Researcher: How does a binder grip a surface where greasy side chains sit among polar and charged ones, covering the first without stranding the second? That is the problem posed by the type IV secretion system putative lipoprotein virB7, from Gammaproteobacteria. Our binder is a nanobody, numbered sequentially along its chain.

Target sequence: MKKYLLVLWIALLLTGCDLPFEQANQKFGRQHFISAVSAIELHKTRNGMYPSSLNELEFLGDWDQIWISSVEYKKTETGYNLYLEKSWSTTPELNFPSSFKRGLGIEKTNIQWNQN

Starting nanobody: QVQLVESGGGSVQAGGSLRLSCAASGSTSSFFALGWFRQAPGKEREGVAALLIKQGYTYYADSVKGRFTVSLDNAKNTVYLQMNSLKPEDTALYYCAAARRRIYWFNDPGNYDYWGQGTQVTVSA

A model of the two together, with the target as the first chain:
């Protein structure tokens, strides 16, 4: 019985890195979105306008490369659109409270907004 | 199946300019990223620059920032590296690389699935 359980665990690992570990996928996706929003909103605070592209962001560290490759950004007339890119085989389904949005310039996104 | 062919290498005096080209045999819009690497004799291959295709974001090594510019012509399926203010330290074999999947560190060769044969750049003092 223990031998078959071990074989099952090895088989799950062999299906590859595409296997969705939903909690990890959500945690990474959540961090990427928060990091992106933080950098974009800080740029507006410092410069009076949203960046025309993520290339305009200043004072980024080496680790910012990771969230930058994980989002799609586009400036609009009054704010910006921000989408999470596909991670592994799926886009993580993320929910944020509507209060997160308060004061931010986010217009379109694939994030779900919950009441409370 | 995908081929990358570099061109535009050569010899130039310090302070000069060269433009490298990398022609892809398939559509560049199918890639996540296109990048440039270089390897000098006796040194490890290092990342020089990269472009995220959909986002349009560009990465540069600190040693080339402000001197090198990466760009893409999707209609010609060609990525370019404009190299200005060249230094003897830029002497290397330059490679084009392409990734179909998300890259995390632009300068990690392991992110890239396809590689060209390389084009030599020599900068004399």
């Amino acid at each position: 019985m223990k031998k078959y359980l071990l074989v099952l665990w090895i088989a799950l690992l062999l299906t590859g890195c595409d296997l969705p570990f939903e909690q990890a996928n959500q945690k990474f996706g959540r961090q990427h979105f928060i990091s992106a929003v933080s950098a974009i909103e800080l740029h507006k605070t410092r410069n009076g306008m949203y960046p025309s592209s993520l290339n305009e962001l200043e004072f980024l560290g080496d680790w910012d490369q990771i969230w930058i490759s994980s989002v799609e950004y586009k400036k609009t007339e009054t704010g910006y659109n921000l989408y999470l890119e596909k991670s592994w085989s799926t886009t993580p389904e993320l929910n944020f409270p509507s209060s997160f949005k308060r004061g931010l310039g986010i217009e379109k996104t694939n994030i779900q907004w919950n009441q409370n | 199946q995908v081929q990358l062919v570099e061109s535009g290498g050569g010899s130039v005096q310090a302070g000069g300019s060269l433009r490298l080209s990398c022609a892809a045999s398939g559509s560049t819009s199918s890639f996540f990223a296109l990048g440039w690497f270089r390897q000098a004799p006796g040194k490890e291959r290092e990342g020089v620059a990269a472009l995220l295709i959909k986002q349009g974001y560009t990465y540069y090594a600190d040693s080339v920032k402000g001197r090198f510019t990466v760009s893409l012509d999707n209609a010609k399926n060609t990525v370019y590296l404009q190299m200005n203010s060249l230094k003897p330290e830029d002497t290397a074999l330059y490679y084009c690389a392409a990734a179909r999947r998300r890259i995390y560190w632009f300068n990690d060769p392991g992110n890239y699935d396809y590689w060209g044969q390389g084009t030599q750049v020599t900068v004399s003092a």

Modeller: All structures and outcomes here are computed predictions, not measurements. At the start, the binder's CDR2 loop lies against target L54, N55 and I68, while CDR3 follows the helical stretch from target D62 to S70. Each variant is built on the running best and compared with it.

Researcher: True or false: R102→Q with I103→S, in CDR3, weakens predicted binding.

Modeller: True, and greatly. Binder R102 hydrogen-bonded to target S69 and S70 and lay against E85, while I103 bonded to S69 through its backbone. The variant has no reliable pose. Losing arginine's reach and charge may matter, but the edits cannot be separated.

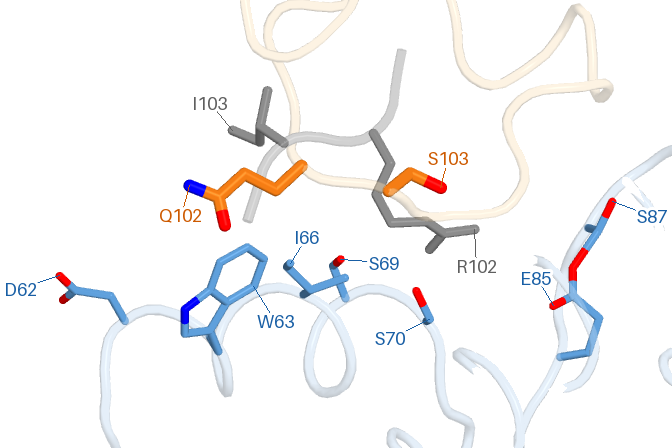
R102→Q and I103→S near target S69, S70 and E85, with old side chains gray, new ones orange and target residues blue. Only one of the repeated predictions is pictured each time, with dashes for its possible hydrogen bonds; the text follows the consensus of the predictions, so the two can differ.

Researcher: Tell me what G56→L with D108→E does to predicted affinity.

Modeller: It raises it, making this the running best. Binder position 56, in CDR2, keeps its backbone hydrogen bond to target N55, and 108, in CDR3, has no lasting target contact either way. Leucine might steady the loop, but the contacts don't explain the gain.

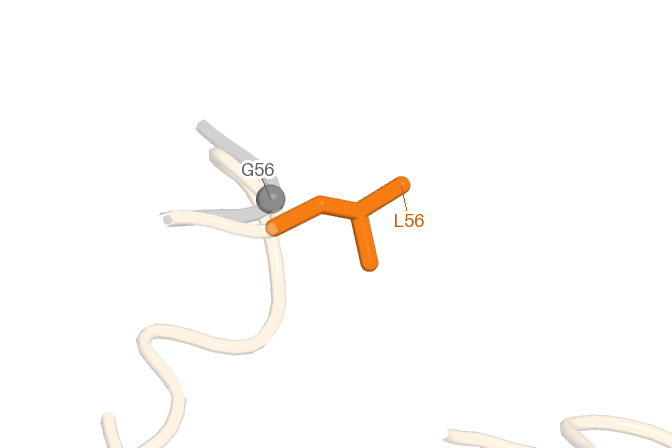
G56→L, with no target residue close enough to draw.

Researcher: Does Y57→N, in CDR2, help or harm modelled binding?

Modeller: It harms it severely. The binder's tyrosine rested on target L54, N55 and I68, and with asparagine no convincing pose emerges. A small amide probably cannot cover those nonpolar side chains as a broad ring does.

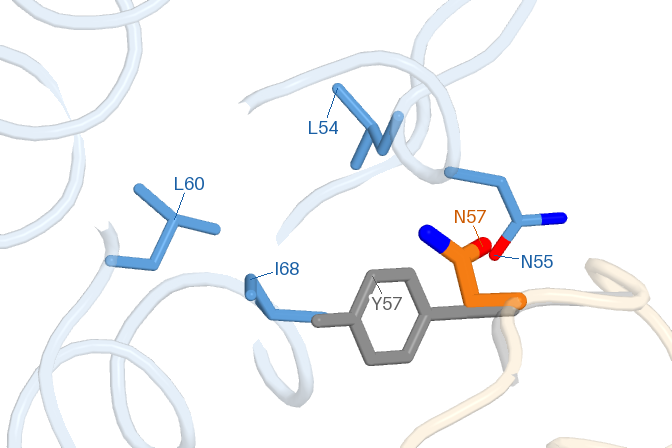
Y57→N laid onto the earlier design's pose, near target L54, N55, L60 and I68.

Researcher: I only have budget for variants that improve binding. Does L56→E with Y57→R qualify?

Modeller: It doesn't; predicted binding plunges. Binder L56 bonded to target N55 and Y57 covered L54 and I68, but this variant cannot be placed with confidence. Charges probably suit that greasy patch poorly, though either edit could be responsible.

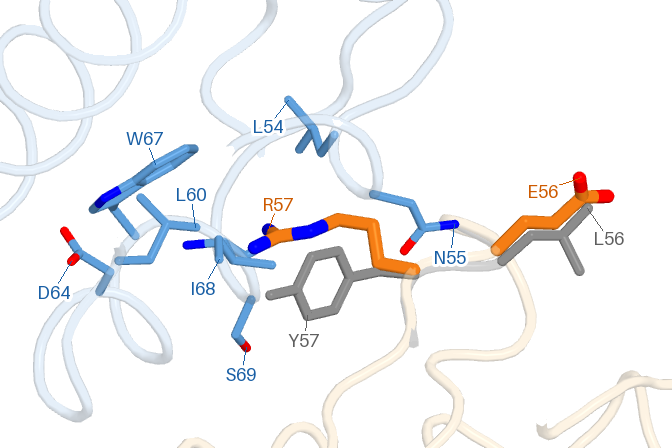
Y57→R and L56→E laid onto the earlier design's pose, near target L54, N55 and I68.

Researcher: True or false: L52→V with I103→L makes a weaker binder in the model.

Modeller: True, it becomes weaker. Binder L52, in CDR2, grazed target I68 and S69, and the shorter valine makes no steady contact. Binder L103 keeps the backbone bond to S69. New contacts appear, from binder Q55 to target V71 and binder F106 to target I68, so the contacts leave the loss largely unexplained.

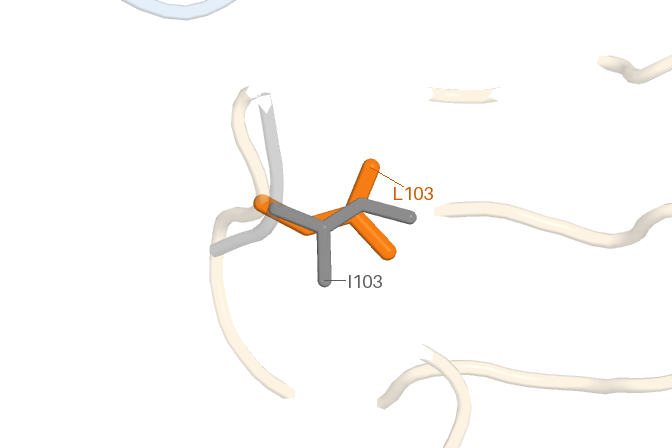
I103→L, with no target residue near enough to show.

Researcher: What do Q55→K and W105→F together do to expected affinity?

Modeller: They raise it, and both are carried forward. Binder Q55, in CDR2, had only glancing contacts in the running best. Lysine rests on target S69, hydrogen-bonds to the V71 backbone and forms a salt bridge with E85, although binder K54 loses its bridge to target E72. In CDR3, phenylalanine keeps tryptophan's contacts with the hydrophobic target W63 and I66 while leaving the polar D62 and Q65. Either change could account for the gain.

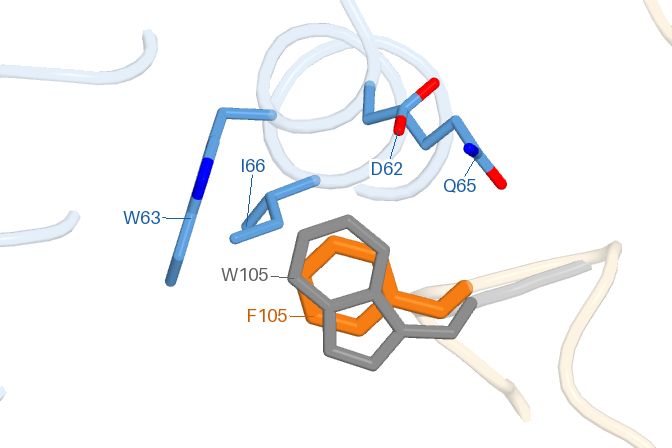
W105→F beside target D62, W63, Q65 and I66.

Researcher: Tell me plainly whether Y57→T with F105→L helps or harms.

Modeller: It harms predicted binding badly. The binder gives up the ring over target L54 and I68 and the ring over W63 and I66, and no dependable pose remains. Smaller side chains presumably cover too little, but this says little about leucine at 105 alone.

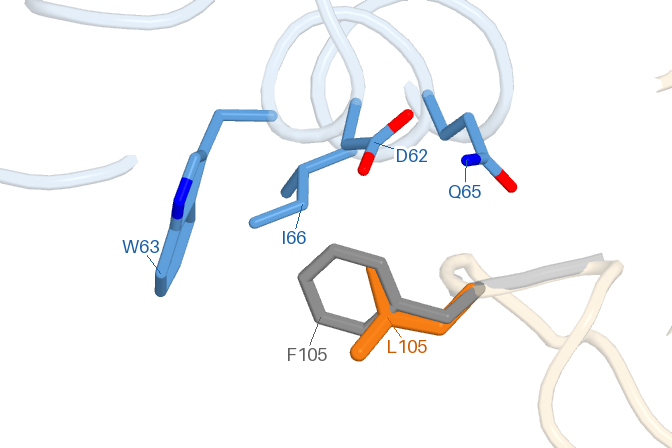
F105→L laid onto the earlier design's pose, near target W63 and I66.

Researcher: Does L56→D with N107→Y earn a place in my budget?

Modeller: No, predicted binding goes down. Binder D56 keeps the backbone bond to target N55 and adds contact with S53. In CDR3, N107 only brushed target Q65, whereas tyrosine lies against D62 and Q65. Binder R102 also gains contact with target E85. More contact need not be better: crowding polar groups may cost more in lost water than it returns.

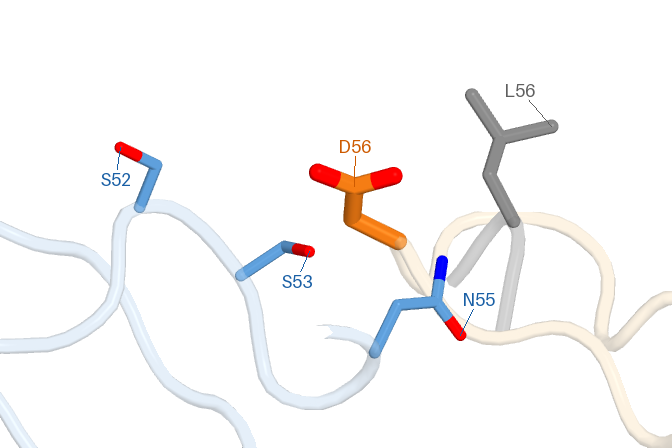
L56→D near target S52, S53 and N55.

Researcher: True or false: N107→L weakens modelled binding.

Modeller: False, it strengthens it, and this becomes the running best. Leucine brushes target Q65 just as asparagine did. Elsewhere, binder Y59 gains hydrogen bonds to target D62 and Q65, while binder R102 loses one to the target K86 backbone. The benefit seems indirect, perhaps from a small shift in how the loops sit.

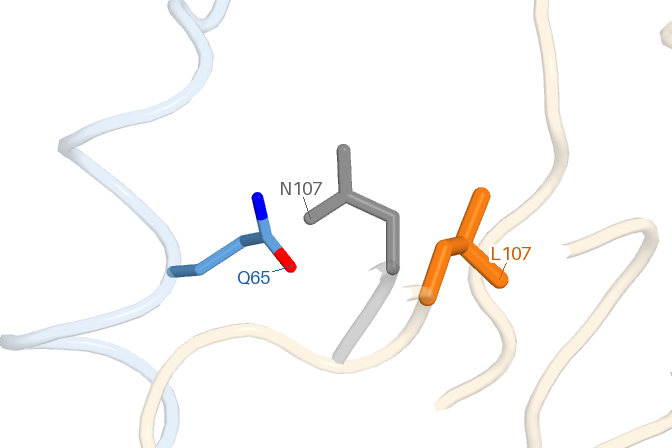
N107→L beside target Q65.

Researcher: Tell me what R102→A with F105→G does to affinity.

Modeller: It lowers predicted affinity sharply. Binder R102 bonded to the target S69 backbone, paired with E85 and lay on K86; alanine holds none of these. Glycine at 105 leaves target W63 and I66 and merely skims Q65, and binder F106 comes off S69. Losing a charge pair and a hydrophobic cover together probably explains the drop.

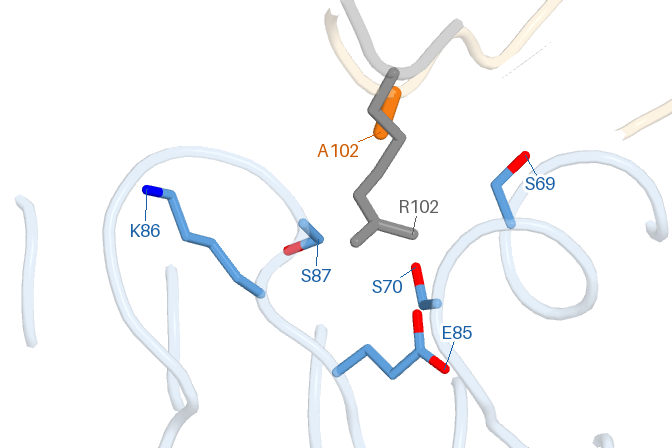
R102→A near target S69, S70, E85 and K86.

Researcher: Does F106→Q, in CDR3, help or harm?

Modeller: It greatly harms predicted binding. The binder's ring spanned target Q65, I68 and S69, and its backbone bonded to Q65. Glutamine offers a hydrogen bond to S69 instead. Binder Y59 loses its bonds to target D62 and Q65, and binder K55 its packing on S69. New contacts from binder Y57, R102 and Y104 don't compensate, suggesting that the nonpolar ring seats this region.

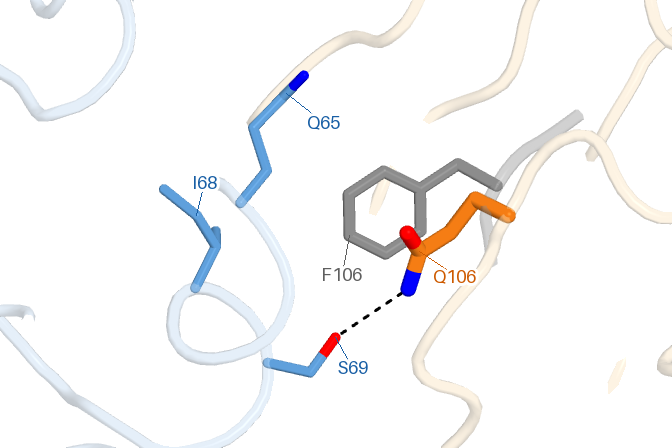
F106→Q beside target Q65, I68 and S69.

Researcher: Would R102→T qualify for the budget?

Modeller: It wouldn't; expected binding falls. Threonine only grazes target S69, giving up the backbone bond there, the salt bridge with E85 and the contact with K86. Binder F106 also slips off S69. This lone edit suggests that arginine's length and charge are useful.

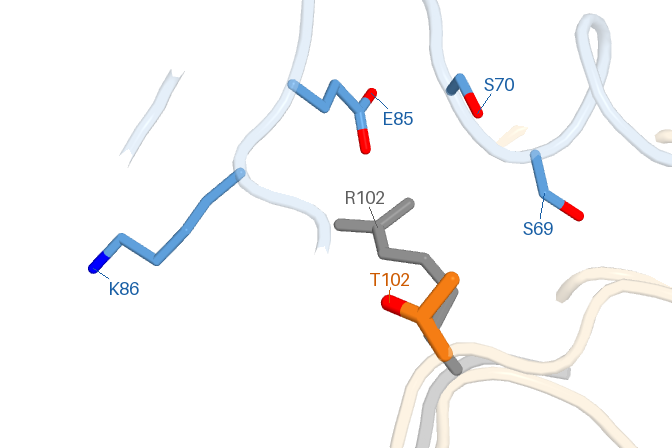
R102→T near target S69, S70, E85 and K86.

Researcher: True or false: L56→V makes a weaker binder.

Modeller: True, it is predicted to be weaker. The backbone bond to target N55 persists, and binder Y104 even gains a bond to the target S87 backbone, so contacts don't explain it. Valine branches close to the backbone and might suit the loop's shape less well.

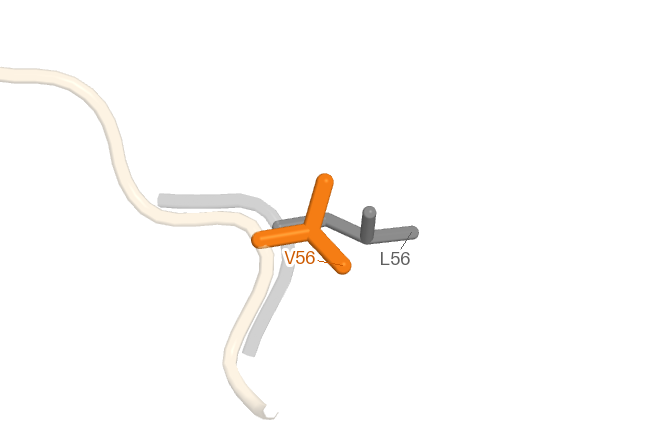
L56→V, with no target residue within drawing range.

Researcher: What does F32→Y with Y57→R do to computed affinity?

Modeller: It lowers it steeply. Binder F32, in CDR1, rested on target S69, and Y57 on L54, N55 and I68; the variant finds no credible pose. Every replacement of Y57 so far has done this, so I suspect the lost ring and cannot judge F32→Y separately.

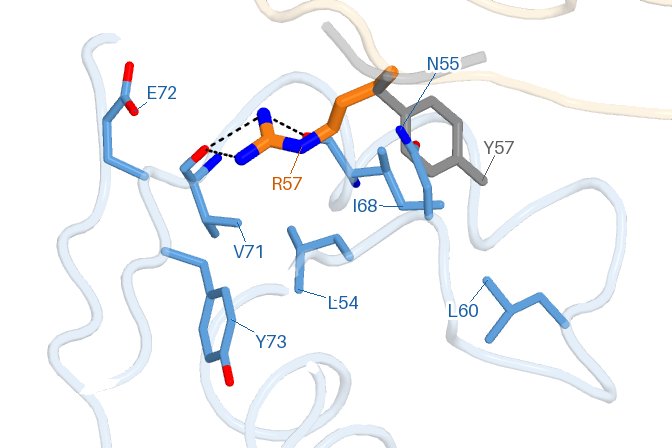
Y57→R near target L54, N55, L60 and I68.

Researcher: Plainly, does R102→Y with F106→H help or harm?

Modeller: It harms modelled binding heavily. Binder Y102 hydrogen-bonds to target E85 and still lies on K86, but lacks the salt bridge and the S69 bond. Binder H106 hydrogen-bonds to target Q65 and S69 but leaves I68. Neutral hydrogen bonds seem a poor exchange for a charge pair and nonpolar packing, though each edit's share is unknown.

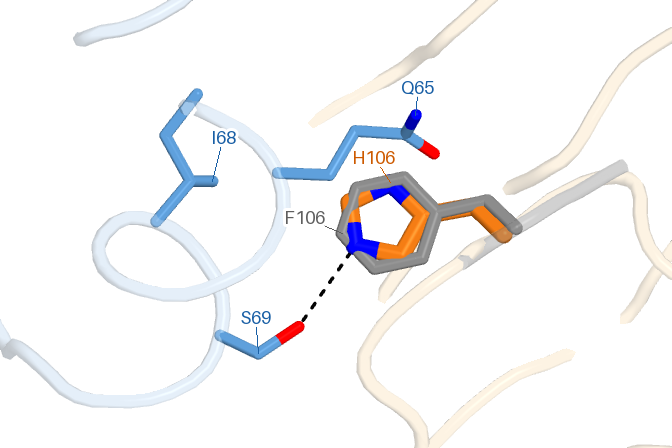
F106→H beside target Q65, I68 and S69.

Researcher: Does Y57→P with I103→E make the budget?

Modeller: No, predicted binding drops drastically, with no trustworthy pose. Proline removes the binder's ring from target L54, N55 and I68 and constrains the backbone. Glutamate adds charge where binder I103 bonded to target S69, but its own effect is unclear.

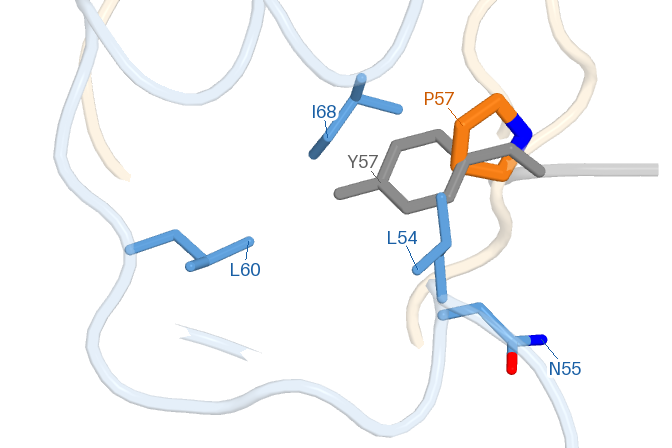
Y57→P laid onto the earlier design's pose, near target L54, N55, L60 and I68.

Researcher: Which design comes out best overall?

Modeller: The one carrying Q55→K, G56→L, W105→F, N107→L and D108→E. It is predicted to bind far better than the start, with moderate confidence in its interface.

Final nanobody: QVQLVESGGGSVQAGGSLRLSCAASGSTSSFFALGWFRQAPGKEREGVAALLIKKLYTYYADSVKGRFTVSLDNAKNTVYLQMNSLKPEDTALYYCAAARRRIYFFLEPGNYDYWGQGTQVTVSA

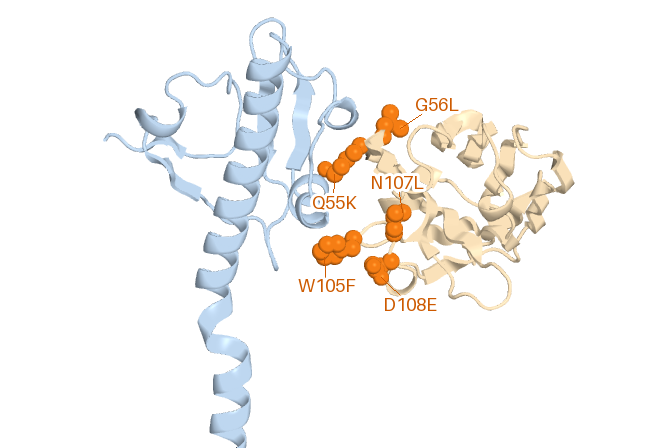
The whole final complex, target pale blue and binder pale orange, with side chains that differ from the start as orange spheres.

Researcher: So what does this target want from a binder?

Modeller: The predictions favor aromatic rings over its hydrophobic patches: binder Y57 on target L54 and I68, F106 on Q65, I68 and S69, and F105 on W63 and I66. They favor long, positive side chains near target E85, supplied by binder R102 and K55, although K55 and F105 were only introduced together. Hydrogen bonds complete the grip, from binder positions 56 and 58 to target N55, 59 to D62 and Q65, and 103 to S69. Leucine is preferred at binder 56 and 107, apparently for indirect reasons. The predictions argue against replacing Y57, making 106 polar or shortening R102, and against assuming that added contacts mean tighter binding.